Researcher: The target is a carrier domain-containing protein from Pseudomonadota, possibly a single domain of it: MNANQISQIAASVLYLDDVSAIDTGKSLFKEYGMSSLDFVDFTYELKAAANKEFDPDQLWPINTMMNNPSFYAAGAWTDEGRAELVRLFDGHASVPTAPGAEELYALFSVGYVEHRLRAL

The starting binder is a nanobody: EVQLQESGGGLVQAGGSLRLSCAASGRSFFLISEGWFRQAPGKEREFVAEIEVMIGDKYYADSVKGRFTISRDNAKNTVYLQMNSLKPEDTAVYYCAALIYRGGVEYYWGQGTQVTVSS

A model of the two together, with the target as the first chain:
């Protein structure tokens, strides 16, 4: 799937009239107000359009990683956790030094989704 | 199977504080939102507070605004309800509720925890 197809799905889920309003580098959560329920709907539409099987936490694994003590412990990312974050965003975005969940949600863009779907 | 476990209920004097916790556990699920409802004897269950998991938006019933605060620890899959300035009218069984994706979207409920506010 390409960025234009992904943007069309995002606009539909978010009830935006014009897909050109979607900047593929901007966060769907922060810039366009995608809620968790919108995100689940978005994941469902992506699965159907890509003809692929994956769960919402495979598309956006941040909460699952933060619940894994190998990746996140004592309020901080471990070396292994940081390496996984860098790999997750490699070729798309640079990871902040000590990111919280909010800083990472700022990276959930159409560009990220296009990048992530190649790995799924 | 997804399970919700409440804790932190008890007896407290009017004007006092309590903190409720609800931990979500299980395999292969995605939390959409979590919240609290309450049911006093002889009354219908009523909405108290809700937090949206991904962007963190918070919603409160009018009767608790300014006194209760909902928050979430993403690393522990745990939602909290900080209850301040408690009144006898807050006496109820408090239920944790979660909207969860697990092959479909479903509501899950805890067993409830008793909060009793004495005058």
């Amino acid at each position: 799937m390409n960025a234009n197809q992904i943007s069309q799905i995002a606009a539909s889920v978010l009830y935006l009239d014009d897909v050109s309003a979607i900047d593929t580098g901007k966060s769907l959560f922060k810039e366009y107000g995608m809620s968790s329920l919108d995100f689940v709907d978005f994941t469902y539409e992506l699965k159907a359009a890509a003809n692929k099987e994956f769960d919402p936490d495979q598309l956006w694994p941040i909460n699952t990683m933060m619940n894994n003590p190998s990746f996140y412990a004592a309020g901080a990312w471990t070396d292994e956790g940081r390496a996984e974050l860098v790999r997750l965003f490699d070729g798309h975005a640079s990871v902040p030094t000590a990111p919280g969940a909010e800083e990472l949600y700022a990276l959930f863009s159409v560009g990220y989704v296009e990048h992530r779907l190649r790995a799924l | 199977e997804v399970q919700l476990q409440e804790s932190g209920g008890g007896l407290v004097q009017a004007g006092g504080s309590l903190r409720l916790s609800c931990a979500a556990s299980g395999r292969s699920f995605f939390l959409i939102s979590e919240g609290w409802f309450r049911q006093a004897p002889g009354k219908e269950r009523e909405f108290v507070a809700e937090i949206e998991v991904m962007i963190g938006d918070k919603y409160y019933a009018d009767s608790v605004k300014g006194r209760f605060t909902i928050s979430r620890d993403n690393a522990k899959n745990t939602v909290y309800l900080q209850m301040n300035s408690l009144k006898p009218e807050d006496t109820a069984v408090y239920y944790c509720a979660a909207l969860i994706y697990r092959g479909g979207v479903e509501y899950y409920w805890g067993q409830g925890t008793q909060v009793t506010v004495s005058s």

How does it sit on the target?

Modeller: Every structure here, and every gain, loss or tie in binding, is computed rather than measured. Numbering runs sequentially along each chain.

The nanobody's binding loops gather around target Ser36, which hydrogen-bonds with binder Glu52 and the backbones of Ile32 and Met54. In CDR1, Phe30 lies against target Phe39, Val40, Pro56 and Asp57, and Ile32 against Ser36, Leu37 and Val40. In CDR2, Met54 meets target Phe29, Trp60 and Tyr105, and Ile55 also touches Phe29. CDR3's Tyr101 covers target Val40 and Pro56, while framework Asn74 and Ala75 reach target Asn67 and Tyr72.

Researcher: Mutations are always in the binder. Is the variant with glutamate 52 to arginine, methionine 54 to alanine and isoleucine 55 to leucine worse at binding than the start?

Modeller: Yes, it is predicted to be far worse, with no reliable placement on the target. Arginine reverses the charge beside target Ser36, and alanine removes most of the side chain that meets the aromatic rings. Either could be costly.

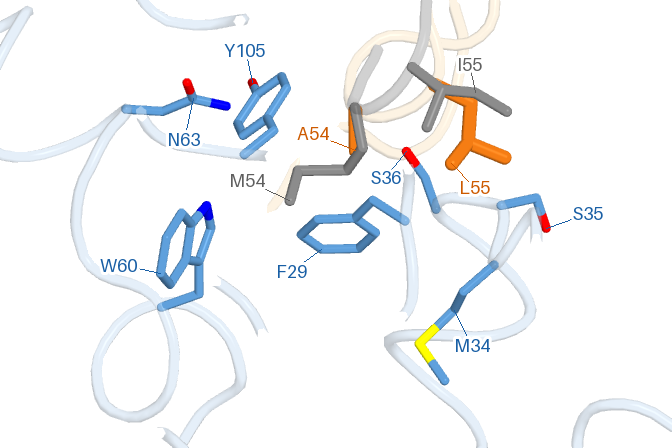
Methionine 54 to alanine and isoleucine 55 to leucine are overlaid on the earlier pose, with old side chains gray, new ones orange and target residues, including Phe29 and Trp60, blue. These views use one predicted model apiece and draw its polar contacts as dashes; a bond that most other predictions lack is treated as absent in the text.

Researcher: How do phenylalanine 30 to leucine and tyrosine 101 to glycine affect affinity?

Modeller: Predicted affinity falls sharply, and the binding geometry becomes uncertain. Both rings covering target Val40 and Pro56 are gone, which probably leaves that nonpolar patch poorly buried.

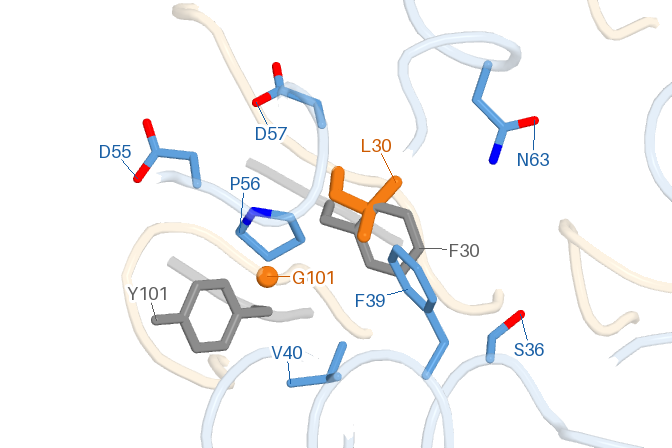
Phenylalanine 30 to leucine and tyrosine 101 to glycine appear with target Phe39, Val40 and Pro56.

Researcher: Do glutamate 52 to valine, methionine 54 to valine and valine 105 to leucine improve binding?

Modeller: No, a large regression is predicted, without a dependable structure. Valine cannot reproduce glutamate's hydrogen bonds to target Ser36 and has less reach than methionine. Binder Val105 only grazes target Val40, so its replacement seems a less likely cause.

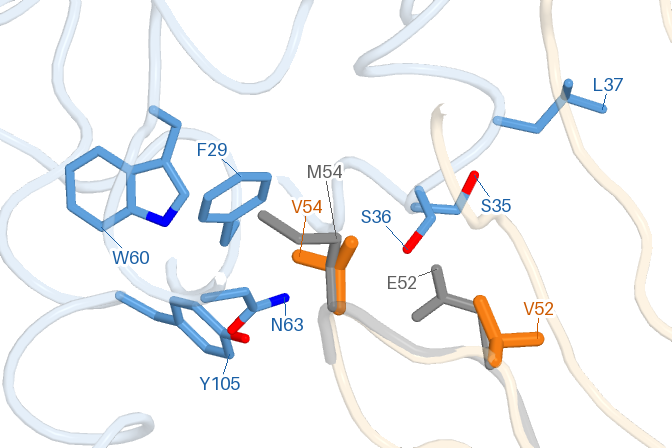
Methionine 54 to valine and glutamate 52 to valine are overlaid on the earlier pose near target Phe29 and Ser36.

Researcher: Is the variant with glutamate 52 to aspartate and methionine 54 to isoleucine a worse binder?

Modeller: No, it is predicted to be better, and becomes the working design. Asp52 keeps the hydrogen bonds to target Ser36 while giving up Ser35. Ile54 trades target Trp60 for Phe39 and retains Phe29, Ser36 and Tyr105. Its branched shape may suit that aromatic pocket, though the mutations cannot be credited separately.

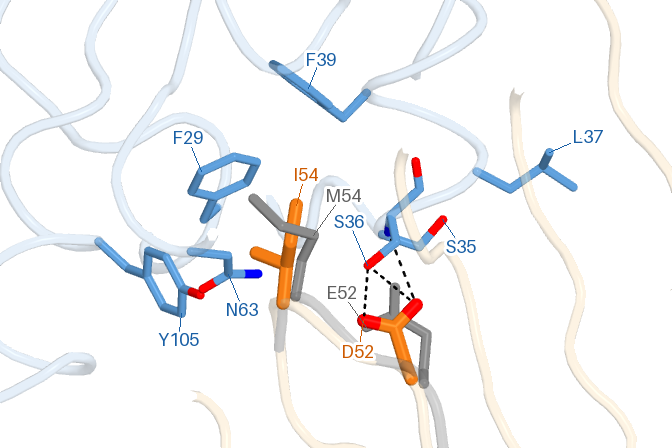
Methionine 54 to isoleucine and glutamate 52 to aspartate appear with target Phe29, Ser36 and Phe39.

Researcher: From there, evaluate valine 53 to isoleucine, isoleucine 54 to leucine and tyrosine 101 to phenylalanine.

Modeller: Computed affinity drops greatly. Leu54 loses target Tyr105, but Ile53 remains peripheral and Phe101 still covers target Val40 and Pro56. Such modest contact changes don't explain the size of the drop.

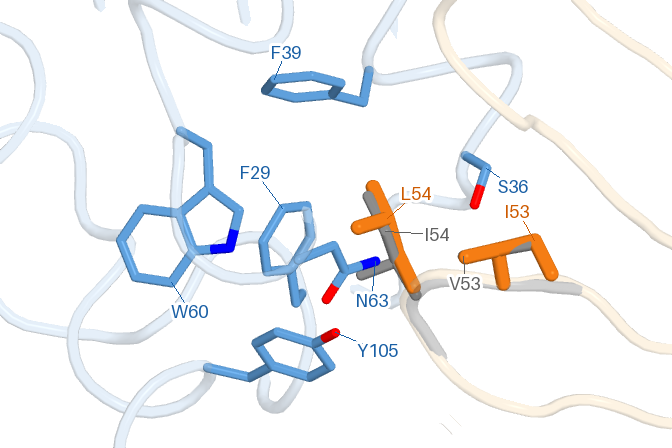
Isoleucine 54 to leucine and valine 53 to isoleucine appear with target Phe29, Phe39 and Tyr105.

Researcher: Is isoleucine 32 to leucine with isoleucine 54 to valine an improvement?

Modeller: No, modelled binding weakens. Leu32 loses target Leu37, while Val54 loses Phe39, Tyr105 and the backbone hydrogen bond to Ser36. Binder Phe30 and Tyr101 also slip off target Val40. New contacts, including a hydrogen bond from Tyr101 to target Asp55, apparently don't compensate.

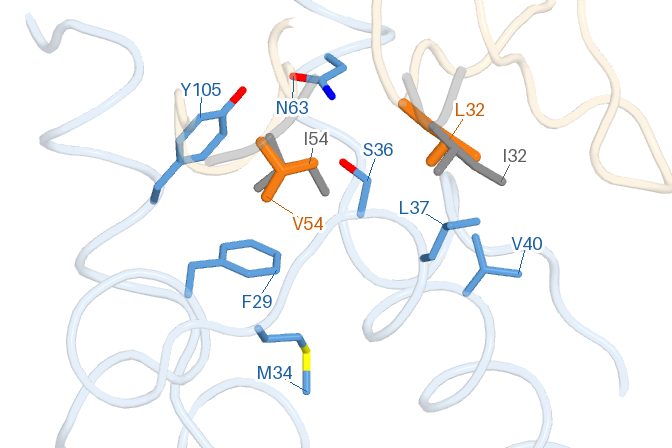
Isoleucine 54 to valine and isoleucine 32 to leucine appear with target Phe29, Ser36 and Leu37.

Researcher: Is binding worse with isoleucine 32 to methionine, aspartate 52 to glutamate and valine 53 to isoleucine?

Modeller: Yes, the prediction is worse. Met32 keeps the same partners, and Glu52 still hydrogen-bonds to target Ser36. However, the unchanged Ile54 loses target Tyr105 and its own backbone bond to Ser36, suggesting that CDR2 sits differently.

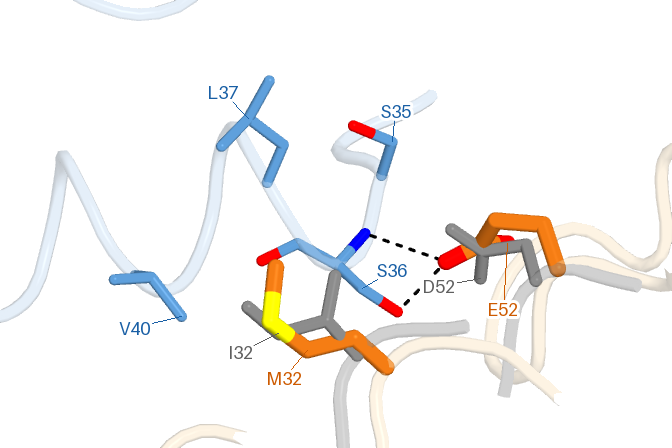
Isoleucine 32 to methionine and aspartate 52 to glutamate appear with target Ser36, Leu37 and Val40.

Researcher: What do aspartate 52 to valine and tyrosine 101 to phenylalanine do to affinity?

Modeller: It is expected to fall steeply, and no clear binding mode emerges. Valine's side chain cannot accept hydrogen bonds from target Ser36, a plausible cause. Losing the hydroxyl of binder Tyr101 may matter too.

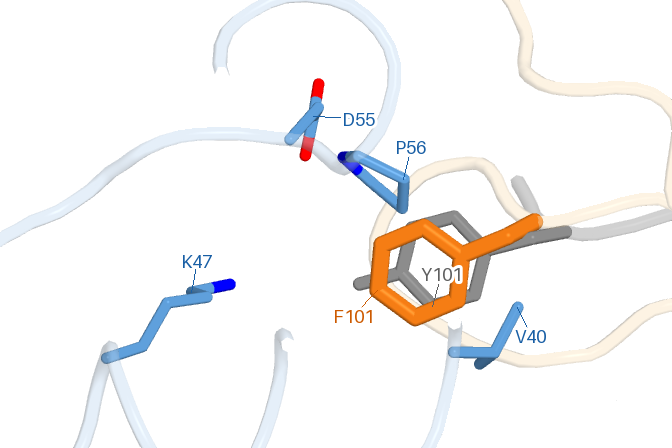
Tyrosine 101 to phenylalanine appears with target Val40, Asp55 and Pro56.

Researcher: Does the variant with phenylalanine 30 to isoleucine, isoleucine 32 to aspartate and isoleucine 54 to tyrosine bind better?

Modeller: No, predicted binding is much poorer, and its placement is unresolved. Aspartate would put a charge against target Leu37 and Val40, where shedding water is costly. Tyrosine may crowd the pocket that Ile54 occupies, and binder position 30 loses its ring.

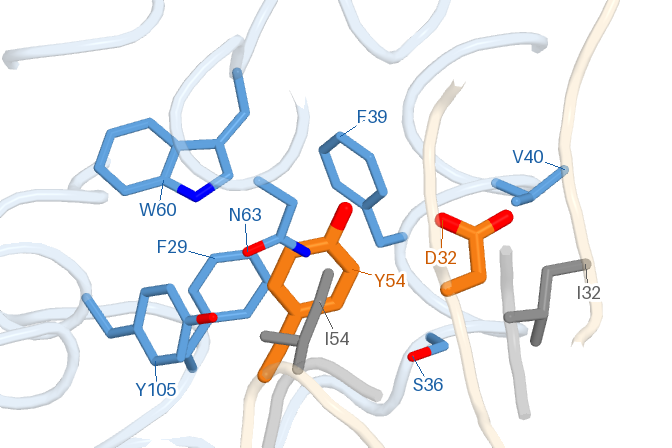
Isoleucine 54 to tyrosine and isoleucine 32 to aspartate appear with target Phe29, Phe39 and Val40.

Researcher: Do phenylalanine 30 to glutamate, isoleucine 54 to threonine and tyrosine 101 to aspartate make binding worse?

Modeller: Yes, far worse in the prediction, with no trustworthy arrangement. Acids replace both rings over target Val40 and Pro56, and might also be repelled by target Asp55 and Asp57. Threonine offers less nonpolar surface to target Phe29 and Phe39.

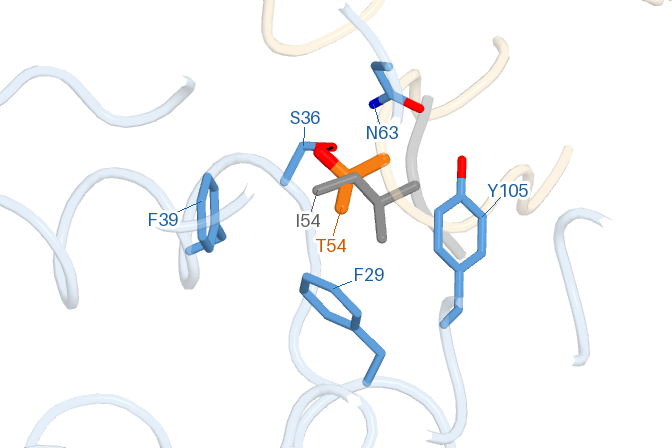
Isoleucine 54 to threonine appears with target Phe29, Phe39 and Tyr105.

Researcher: Evaluate valine 53 to glycine, tyrosine 101 to tryptophan and valine 105 to threonine.

Modeller: Modelled affinity decreases. Gly53 gains a backbone hydrogen bond to target Ser36, and Thr105 stays marginal. Trp101 bonds to target Tyr44 and rests on Asp55 and Pro56, but leaves Val40. Binder Ile55 and Ala75 also lose target Ser35 and Tyr72, respectively. The lost packing may outweigh the added hydrogen bonds.

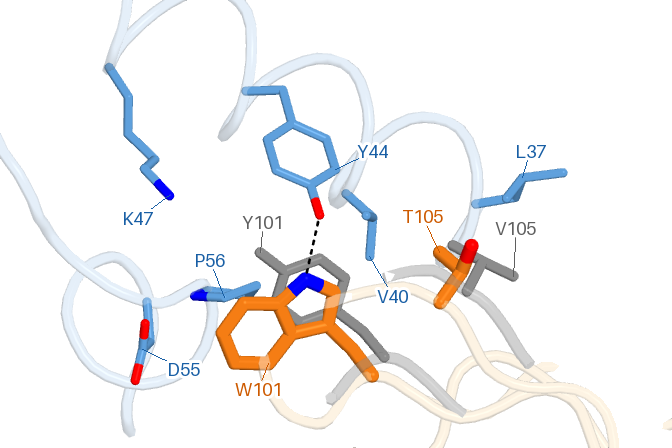
Tyrosine 101 to tryptophan and valine 105 to threonine appear with target Val40, Tyr44 and Pro56.

Researcher: Do aspartate 52 to glutamine, isoleucine 55 to phenylalanine and tyrosine 101 to lysine improve on the working design?

Modeller: No, computed binding deteriorates greatly, and the new contacts are too uncertain to read. Glutamine removes the charge beside target Ser36, phenylalanine adds bulk near Ser35, and lysine is probably a poor cover for Val40 and Pro56.

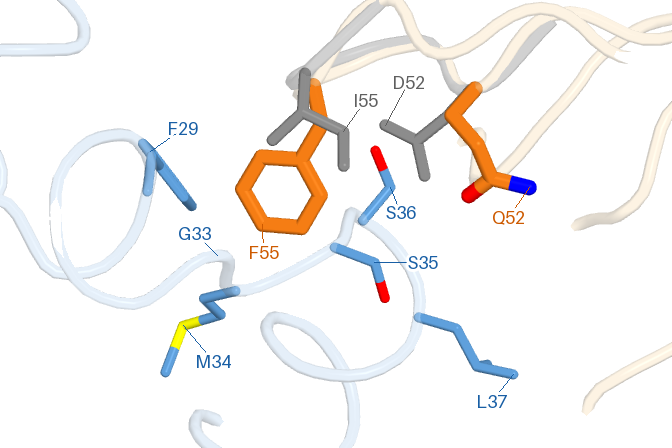
Isoleucine 55 to phenylalanine and aspartate 52 to glutamine are overlaid on the earlier pose near target Ser35 and Ser36.

Researcher: Is the variant with aspartate 52 to threonine and isoleucine 54 to glutamate worse?

Modeller: Yes, it is predicted to bind far more weakly, with no settled orientation. The loop effectively moves its acid from the hydrogen-bond donors of target Ser36 to the rings of Phe29 and Phe39, probably a mismatch at both sites.

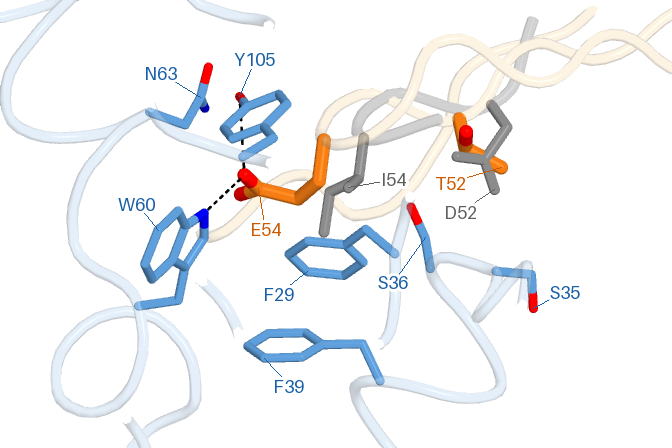
Isoleucine 54 to glutamate and aspartate 52 to threonine appear with target Phe29, Ser36 and Phe39.

Researcher: How does affinity respond to isoleucine 54 to valine and tyrosine 101 to arginine?

Modeller: The estimate falls a long way, and the complex is poorly defined. Valine may underfill the target's aromatic pocket, while arginine brings a flexible, charged side chain to target Val40 and Pro56.

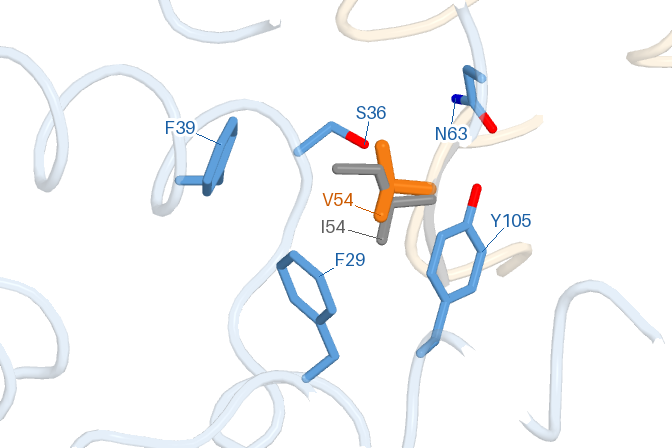
Isoleucine 54 to valine is overlaid on the earlier pose near target Phe29, Phe39 and Tyr105.

Researcher: Is binding improved by aspartate 52 to tyrosine, valine 53 to threonine and tyrosine 101 to arginine?

Modeller: No, a large loss is predicted, without a credible bound structure. Tyrosine probably cannot fit where aspartate engages target Ser36, and the ring over target Val40 and Pro56 is again missing.

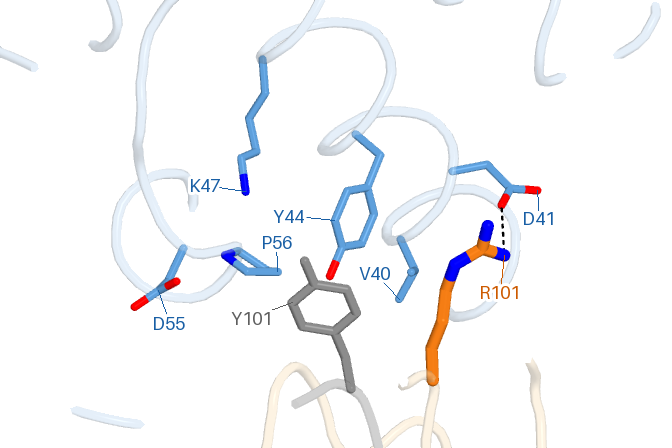
Tyrosine 101 to arginine appears with target Val40, Tyr44 and Pro56.

Researcher: Does isoleucine 32 to tyrosine with isoleucine 54 to valine weaken binding?

Modeller: Yes, greatly, according to the prediction, and the nanobody's position is doubtful. Ile32 nestles against target Ser36, Leu37 and Val40, where a large ring may not fit. Shortening binder residue 54 could add to the loss.

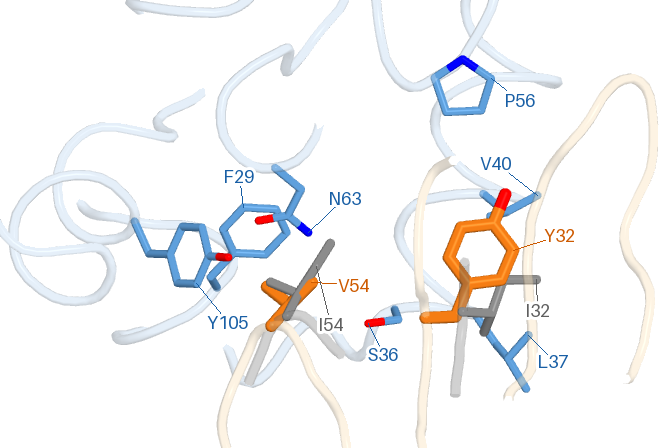
Isoleucine 54 to valine and isoleucine 32 to tyrosine appear with target Ser36, Leu37 and Val40.

Researcher: Evaluate aspartate 52 to leucine with isoleucine 55 to leucine.

Modeller: Predicted affinity decreases. Leu52 only brushes target Ser35 and Ser36, without aspartate's hydrogen bonds, which is the likeliest cause. Leu55 shifts from target Ser35 to Phe29 and Lys30, and binder Ile54 loses target Tyr105.

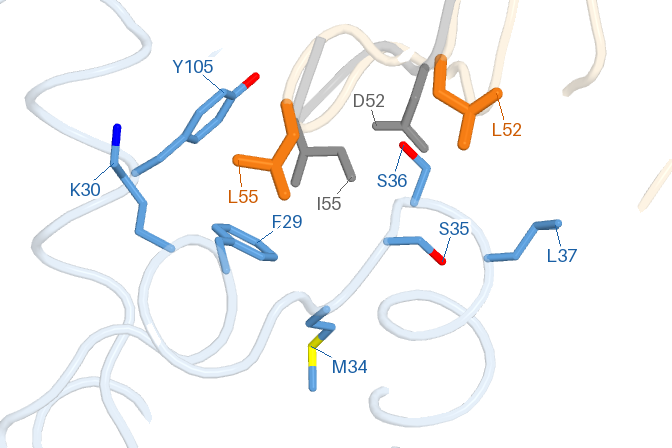
Isoleucine 55 to leucine and aspartate 52 to leucine appear with target Phe29, Lys30 and Ser36.

Researcher: Do isoleucine 54 to histidine and isoleucine 55 to histidine improve binding?

Modeller: No, predicted binding is about the same, so the working design stays. His54 loses target Phe39 but keeps Phe29, Tyr105 and the backbone bond to Ser36, and adds a side-chain hydrogen bond to that serine. His55 extends across target Gly33, Met34 and Ser35. These gains may offset the lost nonpolar contact.

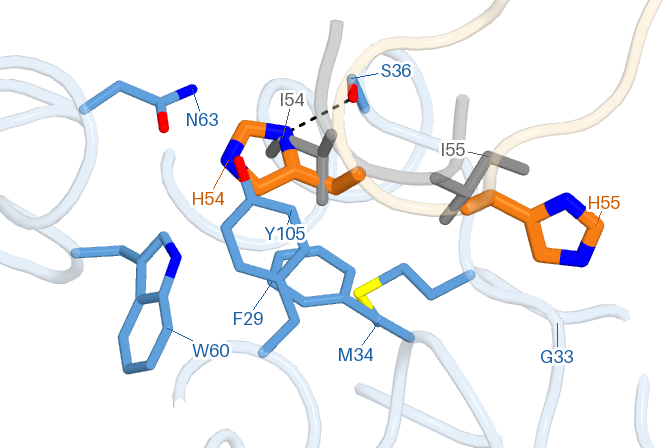
Isoleucine 54 to histidine and isoleucine 55 to histidine appear with target Phe29, Met34 and Ser36.

Researcher: Is the variant with aspartate 52 to glutamate, isoleucine 55 to leucine and glycine 104 to arginine worse than the working design?

Modeller: No, it is predicted to bind better, and all three mutations are kept. Glu52 preserves the hydrogen bonds to target Ser36 and regains Ser35. Leu55 spreads from target Ser35 onto Gly33 and Met34, although binder Ile54 loses target Tyr105. Broader coverage of that target loop may explain the gain. Arg104 has no persistent partner, but an indirect contribution cannot be excluded.

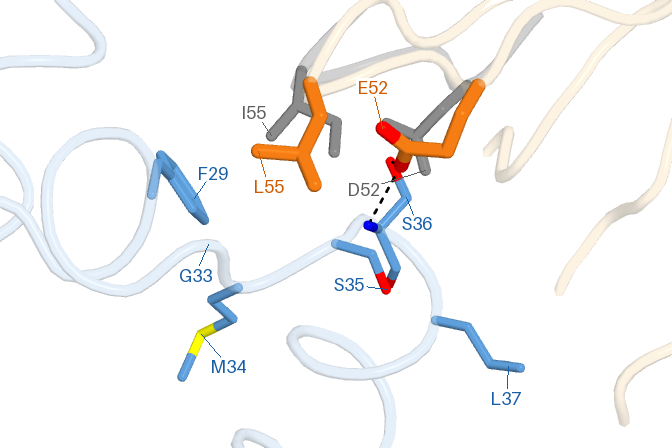
Aspartate 52 to glutamate and isoleucine 55 to leucine appear with target Gly33, Met34, Ser35 and Ser36.

Researcher: Which design is best overall?

Modeller: That variant, whose sequence is: EVQLQESGGGLVQAGGSLRLSCAASGRSFFLISEGWFRQAPGKEREFVAEIEVILGDKYYADSVKGRFTISRDNAKNTVYLQMNSLKPEDTAVYYCAALIYRGRVEYYWGQGTQVTVSS

Relative to the start, it carries methionine 54 to isoleucine, isoleucine 55 to leucine and glycine 104 to arginine, with position 52 back at glutamate. Its predicted binding is far better than the start's, with moderate confidence in the modelled interface.

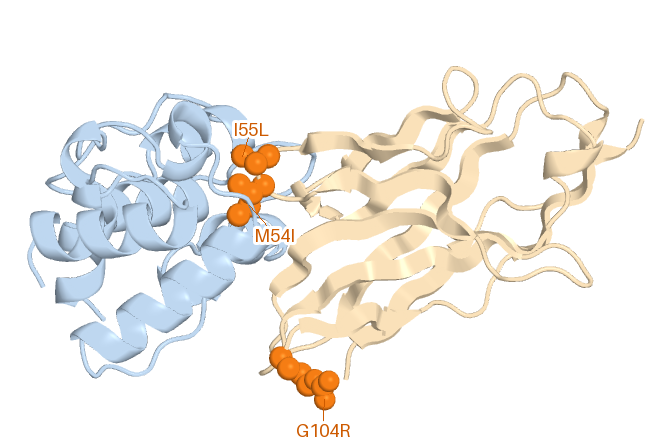
The whole final complex shows the target in pale blue and the binder in pale orange, with side chains that differ from the start as orange spheres.

Researcher: What does this target want from a binder?

Modeller: The mutations come in groups, so preferences at single positions are inferences. The predictions favor glutamate or aspartate at binder position 52, hydrogen-bonding to the backbone and side chain of target Ser36, supported by backbone bonds from binder residues 32 and 54.

Around that polar anchor, they favor closely fitted packing. Binder Ile32 suits target Leu37 and Val40, and binder Phe30 and Tyr101 supply rings over target Val40 and Pro56. At binder position 54, isoleucine suits target Phe29 and Phe39, with histidine tolerated alongside His55. Leucine at 55 covers target Gly33 through Ser35 in the design that also has Glu52.

They disfavor removing the acid at binder position 52, putting small or acidic residues at 54, placing a charge or a large ring at 32, and stripping the rings from 30 and 101. Even conservative replacements at 32 and 101 appear only in variants with weaker predicted binding, so isoleucine and tyrosine remain the favored choices there.